# Mutating a minibinder against a haloacid dehalogenase-like hydrolase

A lone tryptophan sits on a strand of the haloacid dehalogenase-like hydrolase from Pedobacter, beside a helix that mixes hydrophobic residues with glutamates. That surface was the target for a 67-residue, three-helix minibinder. All structures and binding effects here are model predictions, not experimental findings.

Target sequence: MKNSSLISKIKCIIFNLEELIQITGAKEGLKELELSYLVLSDSSKANIEEVLSKAGLTSFFTAQHIFSESGSFPDAAKSFGLQFSECAIVDTHEVGMELAKKGDFWIFERRNGTDKEGFENKGGLLFNDFDELRELIDLFNAEVDLETEKP

Starting binder: RRRRRRLLRILGNIASALPFATPRQQQLLILAADELIEQLEQEGPLDDEDREMIERIQREVEEYRNQ

In silico complex, binder last:
């Protein structure tokens, strides 16, 4: 009996809208990565759709994948039948750290220009661009597969 | 080269996340760090600067492995 010691594969990325549109390589990366994608923002659905359109990302986020105004990361995960541990959250440091108190979400933070001092502890998993985000997720999911196959 | 530097950056980011991860997340982070270190060693001989960085990260990882 070891069900409490395993962690699930990441199946979904839930993006803060403003972080998503700033990730270098997001358009091509979303196309290549085979995960579910959700986007969350305090803005109205119409505004979110406009921002996605200007960024060229509309095709990745249909109406059911957009969580506006009163949406939350836990509610978004639940609406898709996902455990919190199956979700990667991309948001700011402060939002990510608060969310980490609510469950086993994987917290990712986009590295900005002010964090050039190397590998200091920041809380969430830092990434510079979408290729690094994908590489981290692929690495984690490969390790989960290996652990699942242990006798 | 370029792959080595990227792997070192990712390894450092994993180490930075360890203190703030749950115990279950730490288990996976440790496994991922071990895999990256193995890949870095397969890239060929490491220079002194890179070796020192990996050794520092390994000491940090070992603190969480033994808890």
């Amino acid at each position: 009996m070891k069900n409490s010691s395993l962690i699930s594969k990441i199946k979904c990325i839930i993006f803060n809208l403003e972080e998503l549109i700033q990730i270098t390589g997001a358009k091509e990366g979303l196309k290549e990565l085979e995960l579910s994608y959700l986007v969350l923002s305090d803005s109205s659905k119409a505004n979110i759709e406009e921002v996605l359109s200007k960024a060229g990302l509309t095709s990745f986020f249909t109406a059911q994948h957009i969580f506006s105004e009163s949406g939350s990361f836990p509610d978004a995960a639940k609406s898709f039948g996902l455990q919190f541990s199956e979700c990667a959250i991309v948001d700011t440091h402060e939002v990510g750290m608060e969310l980490a108190k609510k469950g086993d979400f994987w917290i990712f933070e986009r590295r900005n220009g002010t964090d050039k001092e190397g590998f200091e502890n920041k809380g969430g998993l830092l990434f510079n661009d979408f290729d690094e985000l994908r590489e981290l997720i692929d690495l984690f999911n490969a390790e989960v597969d290996l652990e699942t196959e242990k006798p | 080269r370029r792959r080595r530097r990227r792997l070192l950056r990712i390894l450092g980011n994993i180490a930075s996340a360890l203190p703030f991860a749950t115990p279950r997340q730490q288990q996976l982070l440790i496994l991922a760090a071990d895999e990256l270190i193995e890949q870095l060693e397969q890239e060929g001989p490491l220079d002194d600067e890179d070796r020192e960085m990996i050794e520092r990260i390994q000491r940090e990882v070992e603190e969480y492995r033994n808890q």

Each round mutated the reference, meaning the best binder so far, beginning with this one.

## Round 1: F20Y

F20, on the binder's first helix, lay against the target loop at N121, K122 and G123. Under F20Y, predicted binding was essentially unaffected. Tyrosine kept K122 and G123 but lost N121, its hydroxyl apparently adding little. The mutation was not kept.

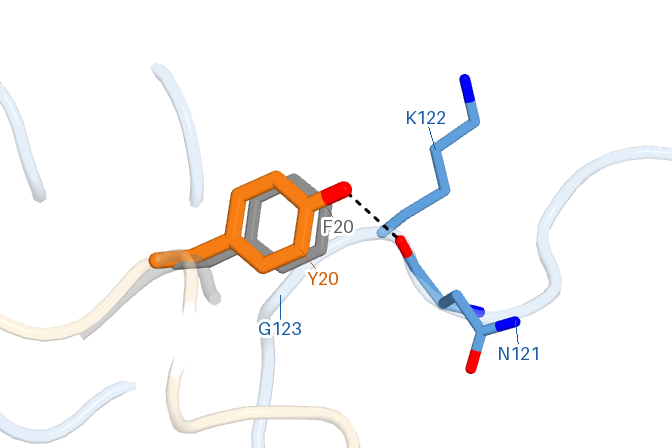
F20Y beside target N121, K122 and G123, with the old side chain gray, the new one orange and target residues blue. Only one of the repeated predictions is pictured each time, with dashes for its possible hydrogen bonds; only those that persist from model to model count as bonds in the text.

## Round 2: Q25P

Q25, on the binder's second helix, hydrogen-bonded to the target backbone at D104 and F105 and leaned on the tryptophan, W106. Modelled binding after Q25P deteriorated sharply. Proline still touched W106, but it cannot donate a hydrogen bond, and losing both backbone links probably mattered.

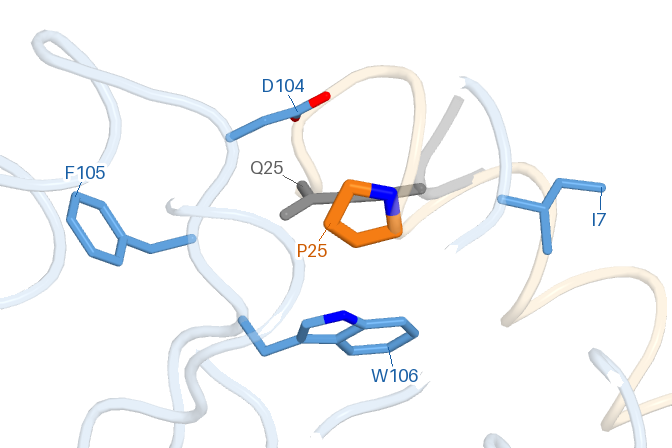
Q25P with target D104, F105 and W106.

## Round 3: R6N

On the first helix, R6 formed a salt bridge with target E135. The R6N variant's predicted grip was looser than before. Asparagine managed a hydrogen bond to E135, but a short, neutral side chain seemed a poorer match for this acidic patch.

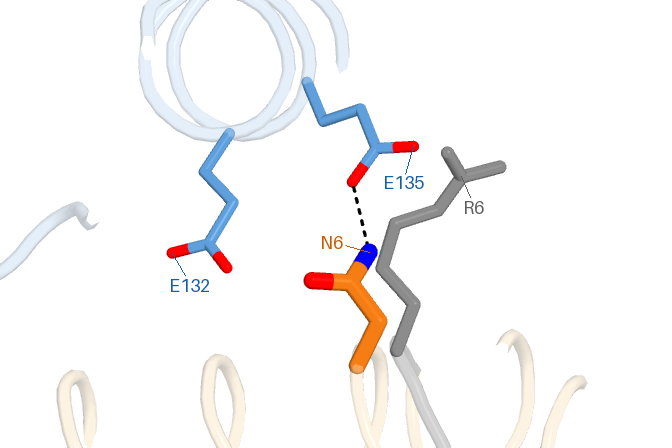
R6N with target E132 and E135.

## Round 4: L29I

L29, on the second helix, nestled against target W106, L125 and F140. Introduced into this binder, L29I was a neutral change for computed binding. Isoleucine held W106 and F140 while binder I14 picked up L125, perhaps offsetting the lost contact. The reference stayed as it was.

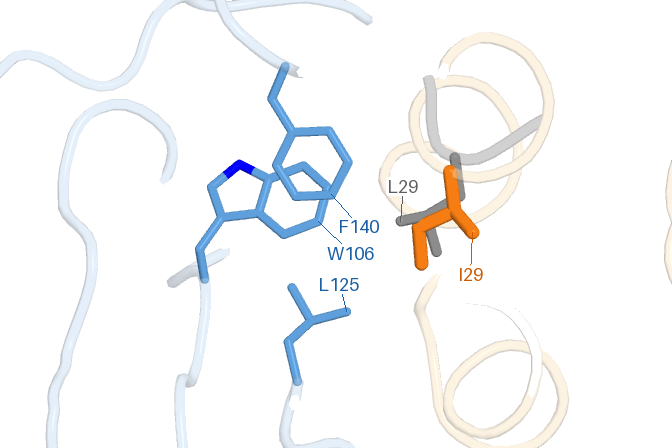
L29I among target W106, L125 and F140.

## Round 5: Q25V

Valine replaced the glutamine that bonded to the target backbone at D104 and F105. Under Q25V, predicted binding was far worse. Valine touched D104 and W106 but made neither hydrogen bond. That suggested round 2 had reflected the missing glutamine more than any peculiarity of proline.

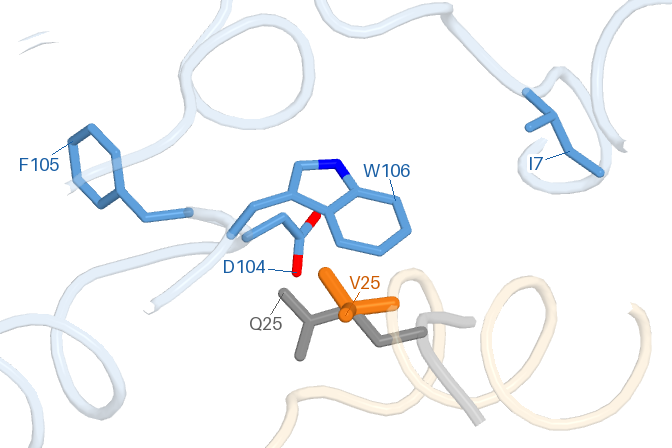
Q25V with target D104, F105 and W106.

## Round 6: E35M

E35, on the second helix, rested on target L139, close to the like charge of E143. Modelled binding after E35M deteriorated greatly. Methionine touched both residues and removed the apparent repulsion, so the contacts did not explain the drop. Possibly this position prefers a charged, well-hydrated side chain.

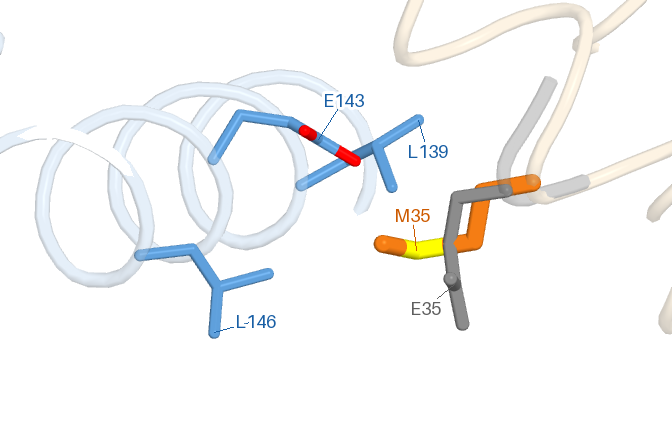
E35M near target L139, E143 and L146.

## Round 7: Q25K/L28K

Binder Q25 held the target backbone, while L28, a turn along, contacted target W106, F140, E143 and V144. The Q25K/L28K variant's predicted grip was much looser than before.

K25 formed a salt bridge with target D104 but kept only the F105 backbone bond. K28 reached toward target I7 and S8, leaving E143 and V144. Placing charge against aromatic rings may have been costly, though neither mutation could be blamed alone.

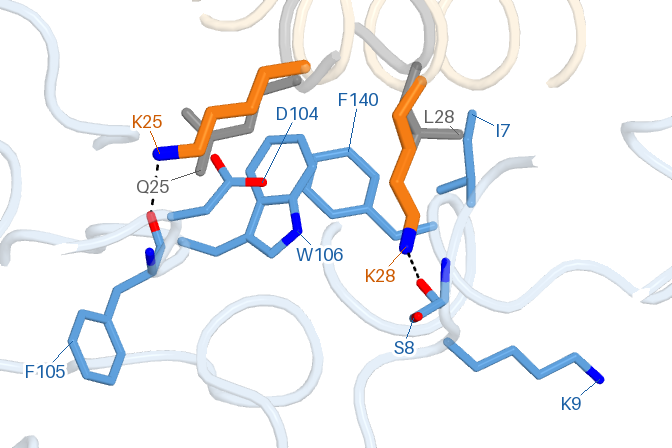
Q25K/L28K with target I7, S8, D104, F105, W106 and F140.

## Round 8: R9M/E35R

R9, on the first helix, made a salt bridge with target E132, and binder E35 sat by target L139 and E143. Together, R9M/E35R was a setback for computed binding. M9 only grazed the target, while R35 paired with E143 and left L139. The cost could have come from either mutation or both.

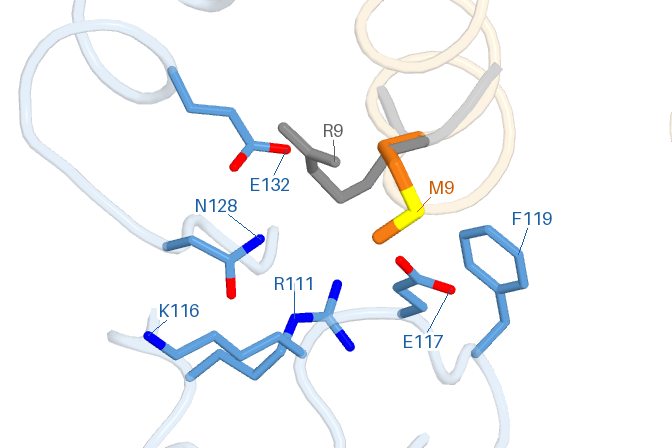
R9M near target R111, N128 and E132.

## Round 9: A32L

Little A32, on the second helix, fitted against target L139 and F140. Under A32L, predicted binding was worse. Leucine additionally reached target E143, but binder L29 lost touch with F140. The extra bulk probably disturbed a close fit between helices.

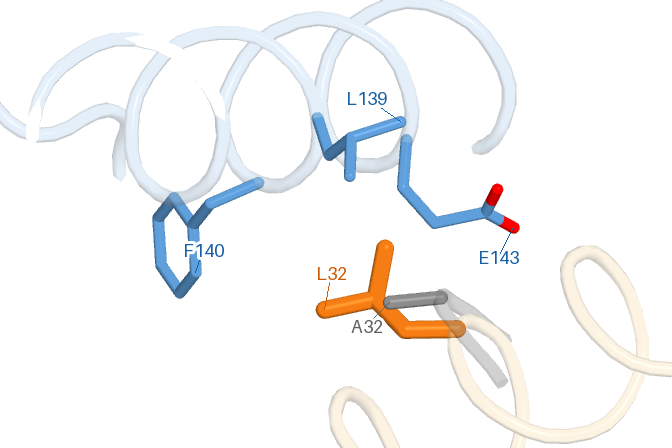
A32L against target L139, F140 and E143.

## Round 10: R6L

Leucine replaced the arginine paired with target E135. Modelled binding after R6L deteriorated. Leucine lay against target E132 and E135, and binder R3 took up a salt bridge to E135. Both neutral replacements had now fallen short, suggesting that these glutamates favor a positive neighbor at position 6.

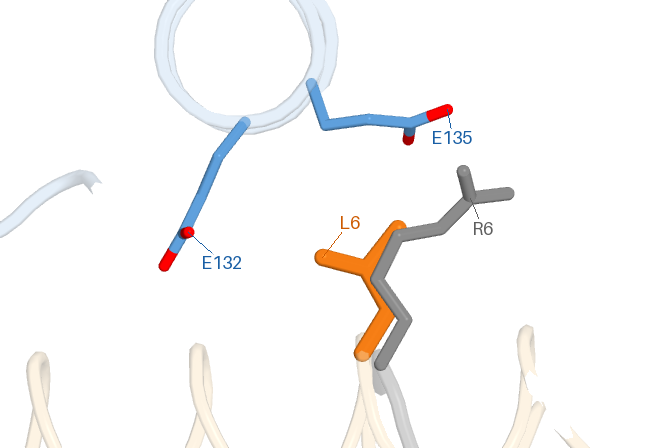
R6L with target E132 and E135.

## Round 11: R9T

Threonine replaced the arginine that bridged to target E132. The R9T variant's predicted grip was about as tight as before, and the reference stood. T9 merely brushed target N128 and E132, and binder R6 also lost its bridge to E135. Individual salt bridges thus looked dispensable, so R6's value may lie in broader charge matching.

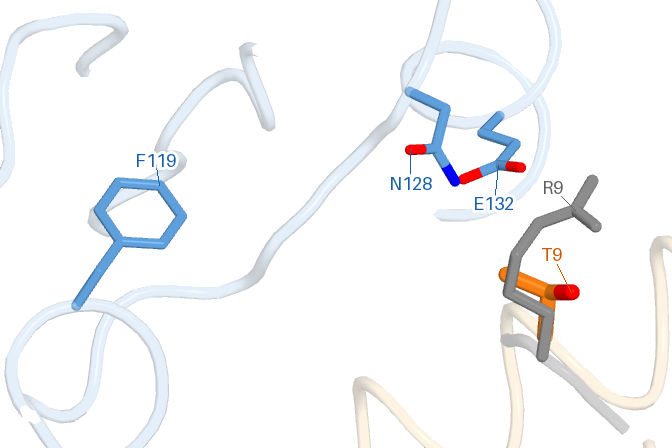
R9T near target F119, N128 and E132.

## Round 12: E35R

Binder E35, next to target L139 and E143, now became arginine on its own. E35R was a neutral change for computed binding and was not kept. Arginine retained L139 and gained a salt bridge to E143, so either charge seemed acceptable where methionine was not. Round 8's loss therefore pointed to R9M or to the combination.

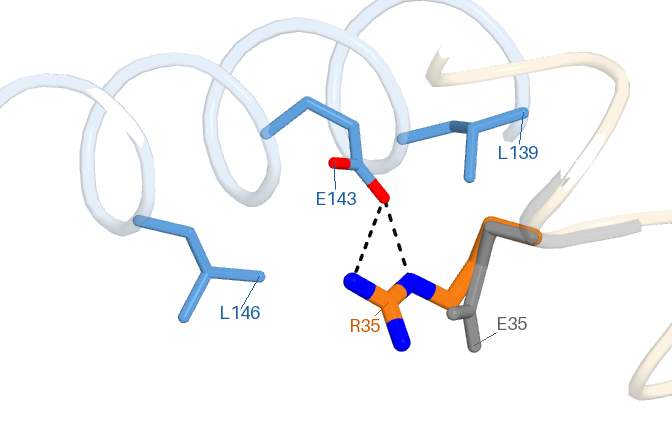
E35R near target L139, E143 and L146.

## Round 13: S16W

S16, on the first helix, hydrogen-bonded to the target backbone at F119 and E120. Under S16W, predicted binding was largely unaffected. Tryptophan gave up those bonds and settled against target N121, perhaps an even trade. The starting design remained the reference.

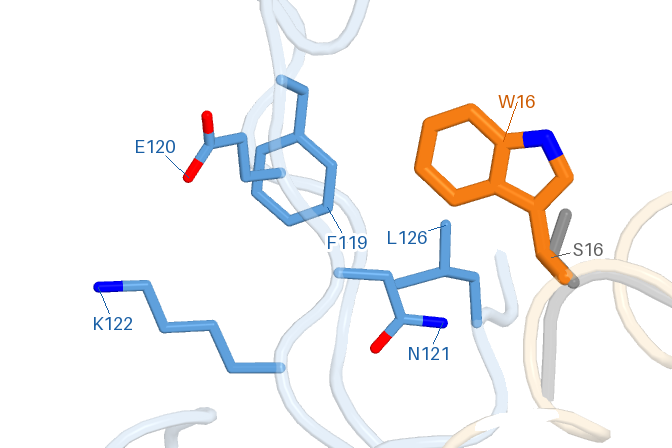
S16W beside target F119, E120 and N121.

## Round 14: L29M

Methionine replaced the leucine touching target W106, L125 and F140. Modelled binding after L29M improved, and this variant became the reference.

M29 kept W106 and F140 but not L125, just as isoleucine had, so its own partners did not explain the gain. Among other shifts, binder I14 met target F140 as binder L28 left it, and binder F20 moved from target N121 to M97. Methionine's flexible, unbranched chain may have let the helices seat more comfortably around the aromatic rings.

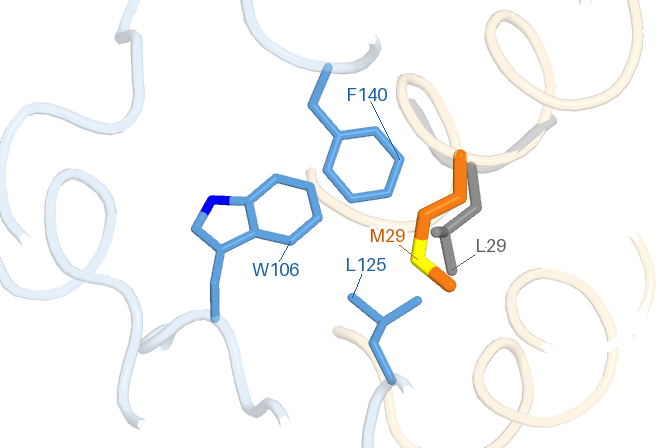
L29M among target W106, L125 and F140.

## Round 15: M53I

M53, on the binder's third helix, touched target F119. The M53I variant's predicted grip was no tighter or looser than that of the L29M reference. Isoleucine made the same contact, suggesting that either hydrophobic shape would serve, and it was not carried forward.

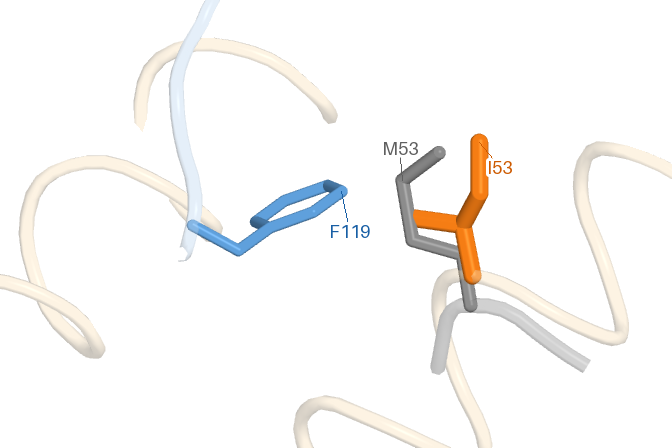
M53I beside target F119.

## Round 16: F20Y/L28I

In the reference, F20 contacted target M97, K122 and G123, while L28 contacted target W106, E143 and V144. Introduced into this binder, F20Y/L28I was an improvement for predicted binding, and both mutations joined L29M in the reference.

Y20 kept the same partners, while I28 held its own and regained target F140. Fuller hydrophobic packing was a plausible cause, particularly as F20Y had been neutral in round 1. That test preceded L29M, however, and L28I was never tried alone, so the credit belonged to the pair.

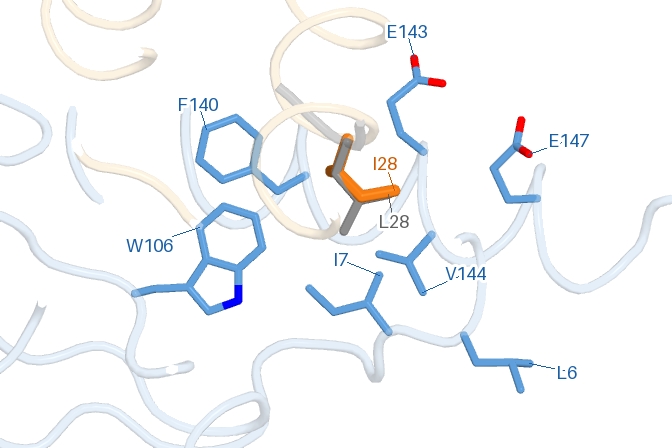
L28I with target W106, F140, E143 and V144.

## Round 17: N13T/E35K

N13, on the first helix, hydrogen-bonded to the backbone of target L126, and binder E35 still lay by target L139 and E143. Under N13T/E35K, computed binding was about the same, and neither mutation was kept. Threonine preserved the bond and added target L136, while lysine exchanged the L139 contact for a salt bridge to E143. Both seemed tolerable, although opposing effects could have cancelled.

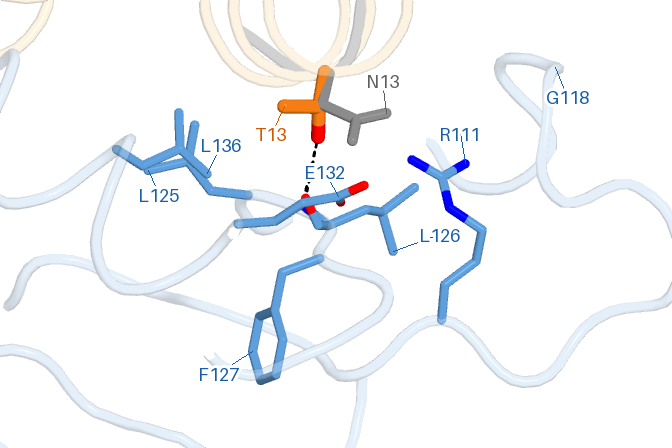
N13T near target L125, L126 and L136.

## Round 18: A17S

A17, on the first helix, sat against target L125. Modelled binding after A17S remained comparable, leaving the reference unchanged. Serine kept that contact and added hydrogen bonds to the target backbone at G123 and L125. These may only have repaid the cost of taking its hydroxyl out of water.

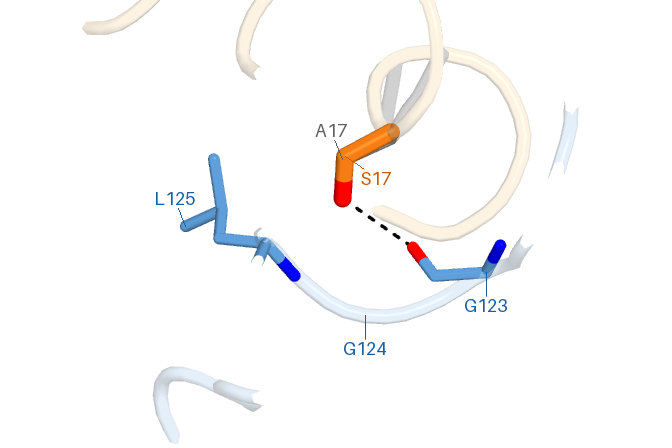
A17S beside target G123, G124 and L125.

## The resulting binder: F20Y/L28I/M29 in place of F20/L28/L29

The best design overall was the round 16 reference, F20Y/L28I/L29M. It was predicted to bind better than the start, and its interface was modelled with confidence.

Final binder: RRRRRRLLRILGNIASALPYATPRQQQIMILAADELIEQLEQEGPLDDEDREMIERIQREVEEYRNQ

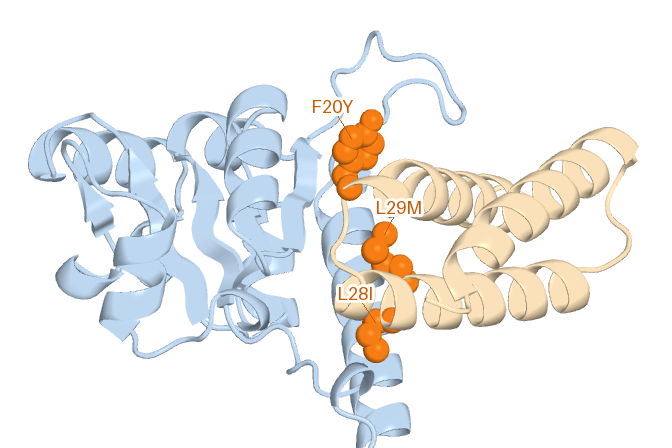
The final complex, with the target pale blue, the binder pale orange and the F20Y/L28I/L29M side chains as orange spheres.

## What this target wants from a binder

The predictions favor a hydrophobic second-helix face over target W106 and F140. The best arrangement had methionine at binder position 29 and isoleucine at 28, accompanied by tyrosine at 20 against the nearby target loop. They also favor glutamine at 25 to hydrogen-bond with the backbone of target D104 and F105, a small alanine at 32 against target L139 and F140, and arginine at 6 facing the acidic patch around target E135.

Binder position 35 accepted either charge, and the tested swaps at 16, 17 and 53, like threonine at 9, made little difference. An extra hydrogen bond or salt bridge was no guarantee of better predicted binding.

The predictions argue most strongly against replacing binder Q25, placing lysines at 25 and 28 together, or putting methionine at 35. They also disfavor extra bulk at 32, a neutral residue at 6 and the R9M/E35R pairing.